Binder design against prefoldin subunit 5

The target is prefoldin subunit 5 from Panagrolaimidae.

Target sequence: MTTIKADELHLLPPQQLAQLIKQTESEVKFFSNSLNELKTVVESFKRSEDAVLQLVETGEGKECLIPLTDTIHIKGKTGPTQKFLIDVGTGYFAEMTAEEATSMFTRKRSFVTNQIDKIEGEVIPQKRLLLELANAIIEEKVRQSRAAAGQA

Starting minibinder sequence: SMSYTVKASRGGYLFYLPAPNDSEEVLEKAREIIRRIAPEAKFRVELVEKDGEFYAKVEVRLRDLEKQRRIIKRVVKLLLRAMAEASS

Folding the sequences together gives this model.
Amino acid sequence: MTTIKADELHLLPPQQLAQLIKQTESEVKFFSNSLNELKTVVESFKRSEDAVLQLVETGEGKECLIPLTDTIHIKGKTGPTQKFLIDVGTGYFAEMTAEEATSMFTRKRSFVTNQIDKIEGEVIPQKRLLLELANAIIEEKVRQSRAAAGQA
Amino acid sequence: SMSYTVKASRGGYLFYLPAPNDSEEVLEKAREIIRRIAPEAKFRVELVEKDGEFYAKVEVRLRDLEKQRRIIKRVVKLLLRAMAEASS
Repeated sequence: MTTIKADELHLLPPQQLAQLIKQTESEVKFFSNSLNELKTVVESFKRSEDAVLQLVETGEGKECLIPLTDTIHIKGKTGPTQKFLIDVGTGYFAEMTAEEATSMFTRKRSFVTNQIDKIEGEVIPQKRLLLELANAIIEEKVRQSRAAAGQA
Repeated sequence: SMSYTVKASRGGYLFYLPAPNDSEEVLEKAREIIRRIAPEAKFRVELVEKDGEFYAKVEVRLRDLEKQRRIIKRVVKLLLRAMAEASS
């Protein structure tokens, strides 16, 4: 658990640089995987919002299937003030109008999108720069060591 | 501590590496490397002093990741070789 400033990387022996590279590569992989998961969540919120809007566009009086269980559905009808049962996470459903549901999905998309932007725009670039610096430094240290040994 | 002397974003980076106090020729070579690899880049390479030690401050605004990588590799090699010569 060592905090090392980037301007001190050149002071590290090659073995410590290799450890730092390995750790930083693991962190980049972790954040990249997290990024992929967050993008999937954003798309899921978008699909949910689109589904609500499509049901509203279908209009009133149309028959639809309303799930009671995983395998049993009943018939129902759309109406002009239709409410939706929205899974708000953790197994709870909330009754909402179309406007309430789309507003919720928009807020959730915005929040997750901001996290994506921070990871893509700040976190991963910082770690990639650290990797490129450390790799270049270790490469040159090894070359200089071999040159010295070859001359002796 | 969260105190980093490097900064990076999608569009560029800033880092420091040790440099000899009489390194203007080396810094001009670094500038030539950046110009050759990425003529479109905006950059600044200057000698700075911190606590009696001298550093090359390298700041590059460039979006092309492959060119960014090539610049870092070449400039780090140049600066570390200059330091090795100065300390021998």

Every structure and every effect on binding described here is a computer prediction rather than a measurement.

What happens when the starting binder, our first reference, receives Lys7→Arg, Tyr55→Trp and Arg69→Thr? Computed binding goes down, and the variant is dropped. Binder Lys7 and Tyr55 only graze the target, whereas Arg69, on the binder's second helix, forms a salt bridge with target Glu132. Threonine is short and uncharged, so losing that bridge is a plausible cause, but the variant has no reliable modelled placement in which to check.

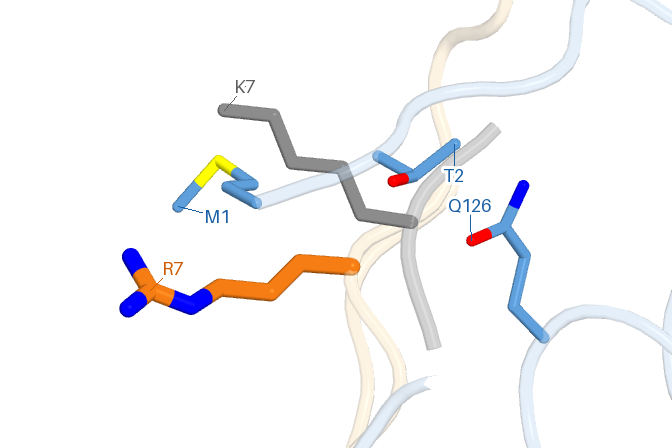
Binder Lys7→Arg near target Met1, Thr2 and Gln126, with the old side chain gray, the new one orange and the target's residues blue. The close-ups each come from a single predicted structure, whose polar contacts are dashed; the description keeps to bonds found in a majority of the models.

How does the binder fare with Tyr55→His, Val76→Asp, Lys77→Arg and Leu80→Val? The predicted effect is strongly negative, and the reference stays. In the reference, binder Val76 rests on target Ala136, and binder Leu80 on target Ile137 and Glu140. The new arrangement is uncertain, but aspartate would press a charge against a nonpolar surface, while valine at 80 would shorten the helix's reach toward the target.

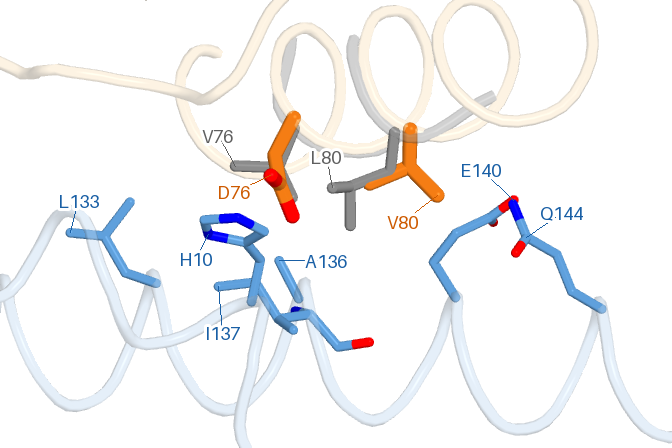
Binder Val76→Asp and Leu80→Val, laid onto the reference pose, near target Ala136, Ile137 and Glu140.

What does Val6→Ala do on its own? It is predicted to stabilize the complex, and this variant becomes the reference. Valine in this binder loop lies against target Ala6 and Leu129. Alanine still touches Leu129, but now also meets target Ile4 and forms a backbone-to-backbone hydrogen bond with it, while binder Tyr55 settles against target Asp7. The smaller side chain probably lets the two backbones come close enough to pair.

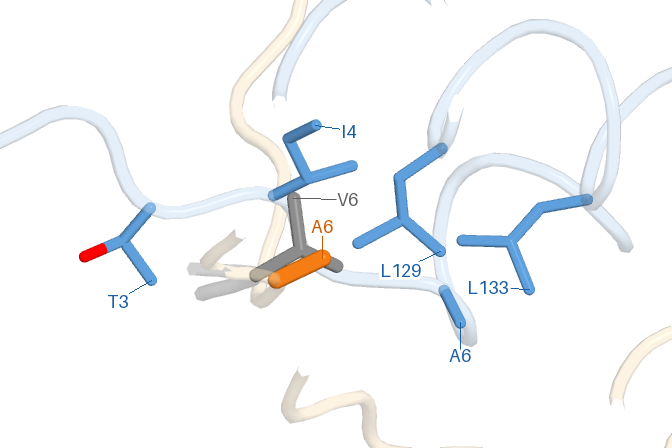
Binder Val6→Ala among target Ile4, Ala6 and Leu129.

With that alanine in place, what comes of Ser9→Asn, Phe15→Leu and Leu17→Val? Computed binding falls sharply, so the variant is set aside. Binder Ser9 and Leu17 make only glancing contact in the reference, but binder Phe15 lies on target Leu133. Leucine may cover that hydrophobic spot less fully than a broad ring does, although the variant cannot be placed with confidence and no replacement can be singled out.

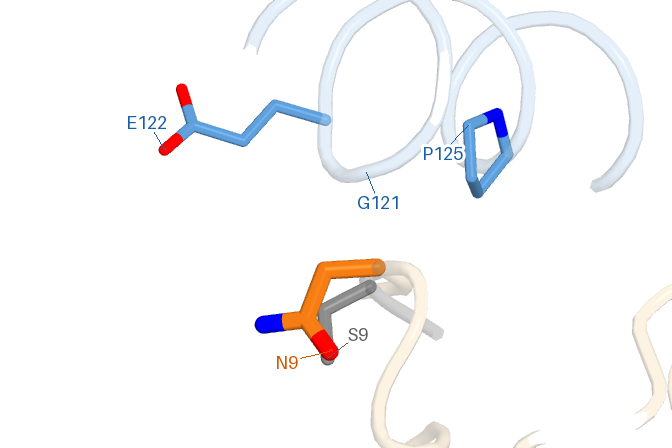
Binder Ser9→Asn beside target Gly121, Glu122 and Pro125.

What about Thr5→Glu, Leu17→Val and Lys73→Arg? Together they are expected to help, and all three enter the reference. Binder Lys73 forms a salt bridge with target Glu139; arginine, with its broader charged tip, bridges both Glu132 and Glu139 and touches target Asn135. Binder Lys77 also gains packing against target Ala136 and Glu139. Binder position 5 keeps its contact with target Thr3, and Val17 has no lasting partner. Arginine's fit to this acidic stretch is an appealing explanation, but it is not tested alone.

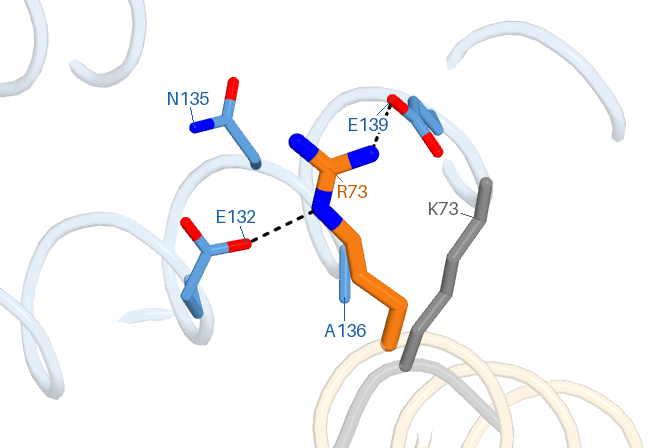
Binder Lys73→Arg with target Glu132, Asn135 and Glu139.

Where do Tyr4→Phe, Lys7→Ser and Arg69→Gln take the design? They are predicted to destabilize the complex greatly, and the reference is unchanged. Beforehand, binder Tyr4 skims the target's N-terminal segment, binder Lys7 touches target Met1, and binder Arg69 lies against target Glu132. No trustworthy structure emerges afterwards. Glutamine, like threonine earlier, removes a positive charge beside Glu132, but both variants also alter position 7, so the cause stays open.

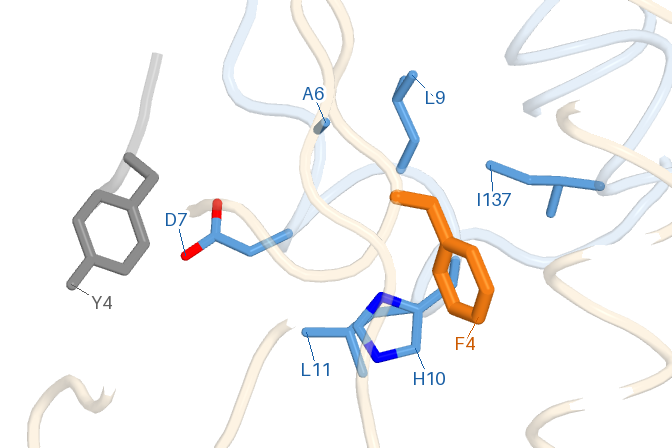
Binder Tyr4→Phe, laid onto the reference pose, near target Ala6, Asp7 and His10.

What should we expect from Tyr13→Phe, Ala19→Val and Asn21→Glu? The predicted effect is negative, and none is kept. Binder Tyr13 only brushes target Leu129, and none of the new side chains holds a contact. Elsewhere, binder Tyr4 gains a hydrogen bond to target Asp7, while binder Arg73 loses target Asn135 and Glu139, and binder Glu5 loses target Thr3. Contacts at the replaced positions do not explain the result.

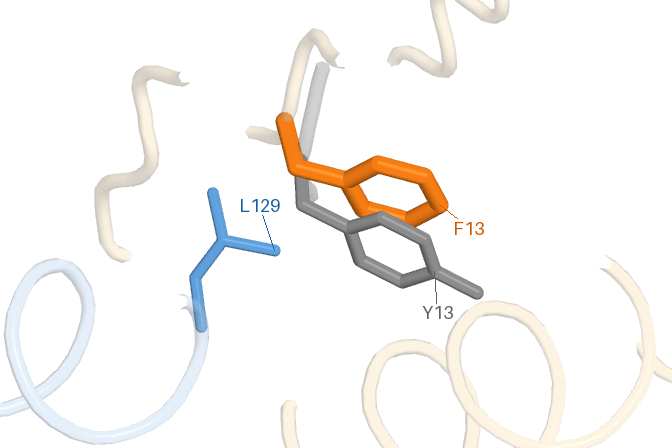
Binder Tyr13→Phe near target Leu129.

How does the complex respond to Ala6→His, Arg73→Met and Val76→Phe in the binder? Computed binding goes far down, and the variant is discarded. In the reference, binder Ala6 pairs with the backbone of target Ile4, Arg73 bridges the target's Glu132 and Glu139, and Val76 meets target Ala136. Methionine cannot form salt bridges, and the two rings may crowd sites that held small residues. With the new geometry unresolved, these remain inferences.

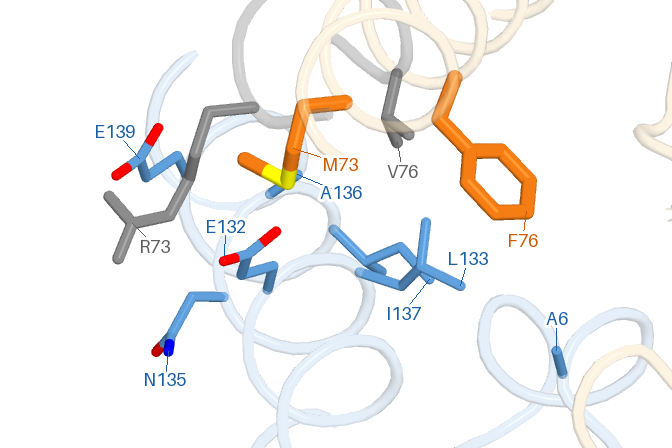
Binder Arg73→Met and Val76→Phe near target Glu132, Ala136 and Glu139.

What follows from Tyr4→Phe, Lys42→Glu, Tyr55→Phe and Met83→Lys? Computed binding goes up, and all four are carried into the reference. Where binder Tyr4 hardly engages, Phe4 makes a backbone-to-backbone hydrogen bond with target Ala6, extending the pairing between the two chains. Binder Phe55 sits more loosely on target Asp7 than tyrosine does, and binder Leu80 gains contact with target His10. Binder positions 42 and 83 have no stable target contact before or after. The longer pairing may account for the gain, though the replacements are not separated.

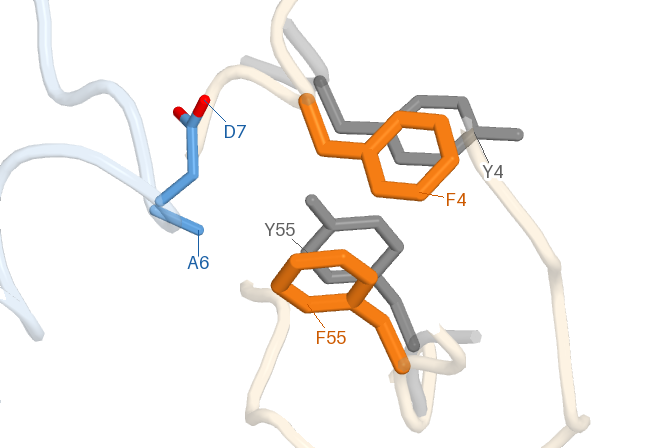
Binder Tyr4→Phe and Tyr55→Phe beside target Ala6 and Asp7.

What does Phe4→Leu do alone? The predicted effect is essentially neutral, so the reference keeps phenylalanine. Leucine makes the same backbone hydrogen bond with target Ala6. Because that bond uses main-chain atoms, an aromatic ring appears unnecessary at this binder position.

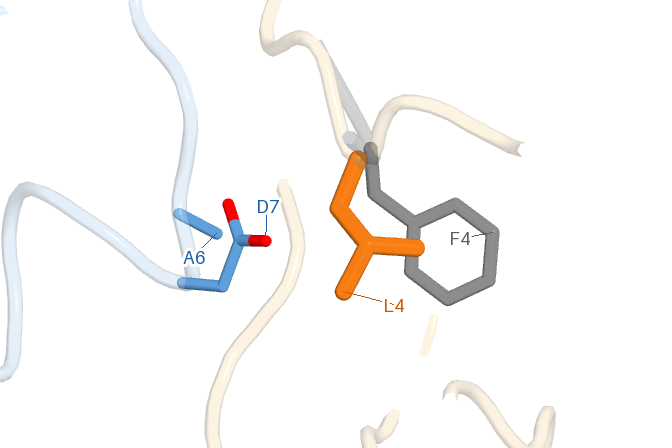
Binder Phe4→Leu beside target Ala6 and Asp7.

And if Phe4→Leu comes with Glu5→Thr and Ala6→Val? This combination is expected to hurt and is not adopted. The backbone pairing survives, binder Thr5 still touches target Thr3, and binder Val6 adds contacts with target Ala6, Leu129 and Leu133. The contacts therefore offer no clear reason for the loss. Since leucine alone is neutral, suspicion falls on positions 5 and 6, in keeping with the earlier preference for alanine over valine. Touching more of the target need not improve predicted binding.

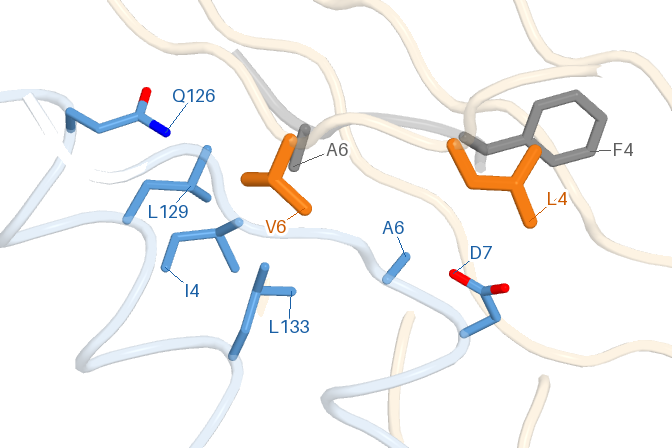
Binder Ala6→Val and Phe4→Leu among target Ile4, Ala6, Asp7, Leu129 and Leu133.

How does Tyr13→Phe fare by itself? Computed binding is about unchanged, and tyrosine stays. Removing the hydroxyl ends a faint contact with target Leu129. The binder's helix also shuffles its contacts, with Ile72 moving from target Leu133 to Leu129 and Arg73 losing its bridge to target Glu139. This suggests that the earlier decline involved Ala19→Val or Asn21→Glu, although the reference has changed in between.

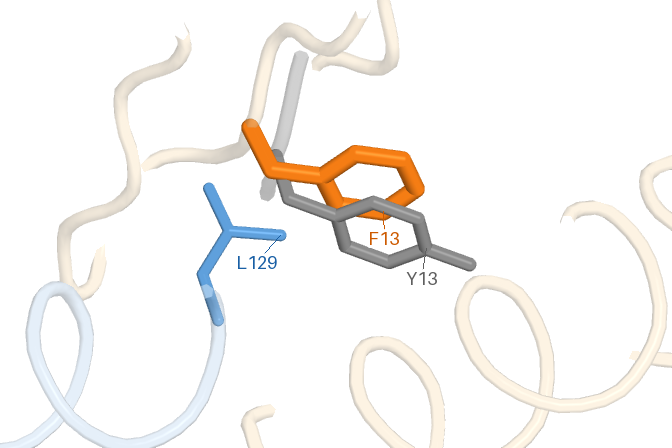
Binder Tyr13→Phe with target Leu129.

What is the effect of Arg10→Glu, Val76→Phe and Ala84→Met? They are predicted to destabilize the complex severely, and the reference holds. Binder Arg10 forms a salt bridge with target Glu120; glutamate keeps the backbone bond to target Gly121 but loses the bridge and brings a like charge to an acidic region. Binder Ala6 and Ala8 also lose their hydrogen bonds to target Gln126. The larger Phe76 adds contacts with target Leu133 and Ile137, and Met84 with target Glu140. Charge reversal is a likely contributor, but Phe76 has now appeared in two poor variants and may share the blame.

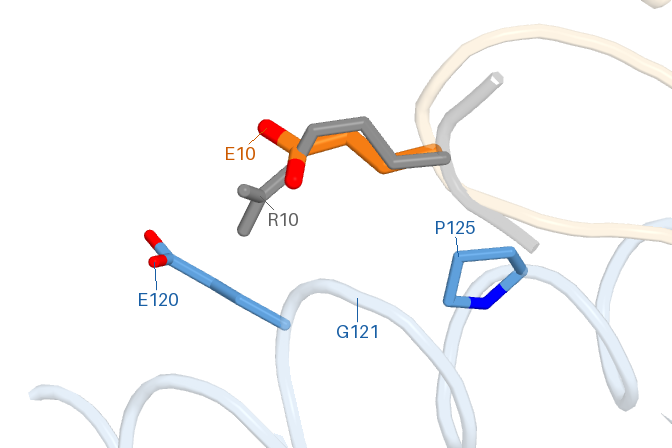
Binder Arg10→Glu near target Glu120, Gly121 and Pro125.

What happens with Ala8→Val, in the binder's first strand? Computed binding goes down, so alanine remains. Valine keeps alanine's contacts with target Pro125 and Leu129 and its backbone hydrogen bond to target Gln126, and now presses against Gln126 too. Nearby, however, binder Arg10 loses its salt bridge to target Glu120 and its backbone bond to target Gly121. The branched side chain seems to nudge the neighbouring loop out of position.

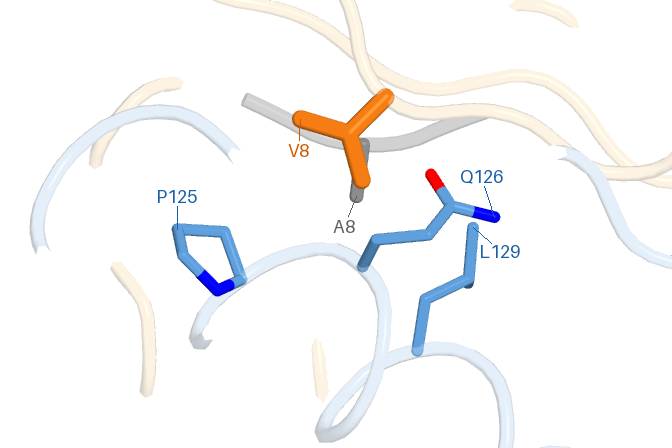
Binder Ala8→Val among target Pro125, Gln126 and Leu129.

How do Pro18→Asn, Leu80→Pro and Ala84→Tyr turn out? They are expected to hurt badly and are left behind. In the reference, binder Pro18 and Leu80 both touch target His10, Leu80 also covers target Ile137 and Glu140, and binder Ala84 meets target Gln144. The variant finds no dependable bound position. Proline within a helix is the natural suspect, since it lacks the backbone hydrogen-bond donor a helix uses, but the other replacements may matter too.

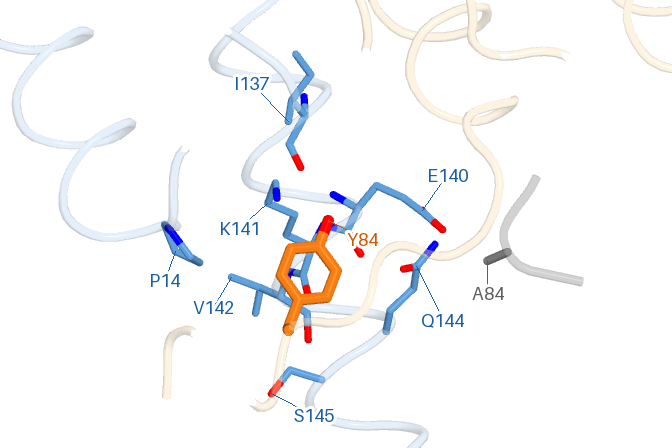
Binder Ala84→Tyr, laid onto the reference pose, near target Glu140, Lys141 and Gln144.

What do Phe55→Tyr, Ile72→Val and Val76→Arg bring? The predicted effect is large and negative, leaving the reference as it is. Tyrosine at 55 merely restores the starting residue. Binder Ile72 lies on target Glu132 and Leu133, and binder Val76 on target Ala136. The new contacts are too uncertain to read, but shortening one side chain and making the other long and charged could disrupt the packing between the helices.

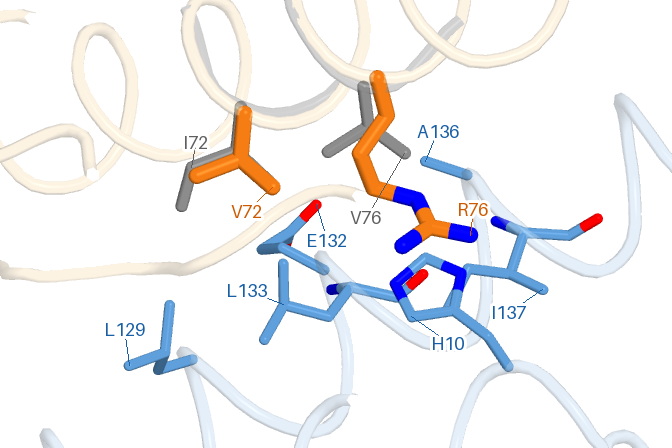
Binder Ile72→Val and Val76→Arg, laid onto the reference pose, near target Glu132, Leu133 and Ala136.

The best design overall carries Tyr4→Phe, Thr5→Glu, Val6→Ala, Leu17→Val, Lys42→Glu, Tyr55→Phe, Lys73→Arg and Met83→Lys. Its computed binding is far better than that of the start, and its interface is modelled with confidence.

Final sequence: SMSFEAKASRGGYLFYVPAPNDSEEVLEKAREIIRRIAPEAEFRVELVEKDGEFFAKVEVRLRDLEKQRRIIRRVVKLLLRAKAEASS

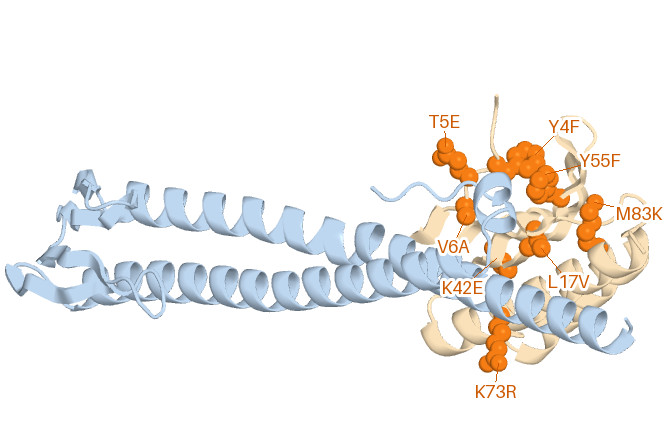
The final complex, with the target pale blue, the binder pale orange and the side chains that differ from the start as orange spheres.

What, then, does this target want from a binder? The predictions favor an N-terminal stretch that lies close against it, with binder positions 4 and 6 pairing with the backbone of target Ala6 and Ile4. Phenylalanine and leucine serve about equally at 4. At 6 and 8, which both hydrogen-bond to target Gln126, alanine is preferred to valine, and this preference rests on single replacements.

The predictions also favor hydrophobic cover for target Leu133, Ala136 and Ile137, supplied by binder Phe15, Ile72, a compact Val76 and Leu80. Around that cover, positive side chains meet the target's glutamates: binder Arg10 at Glu120, Arg69 at Glu132, Arg73 and Lys77 at Glu139, and Arg81 at Glu140.

The clearest thing to avoid is extra bulk at binder positions 6 and 8. On the less direct evidence of combined replacements, the predictions also argue against removing or reversing the charges at 10, 69 and 73, shrinking 15, 72 or 80, placing a charge or a large ring at 76, and putting proline into the binding helix.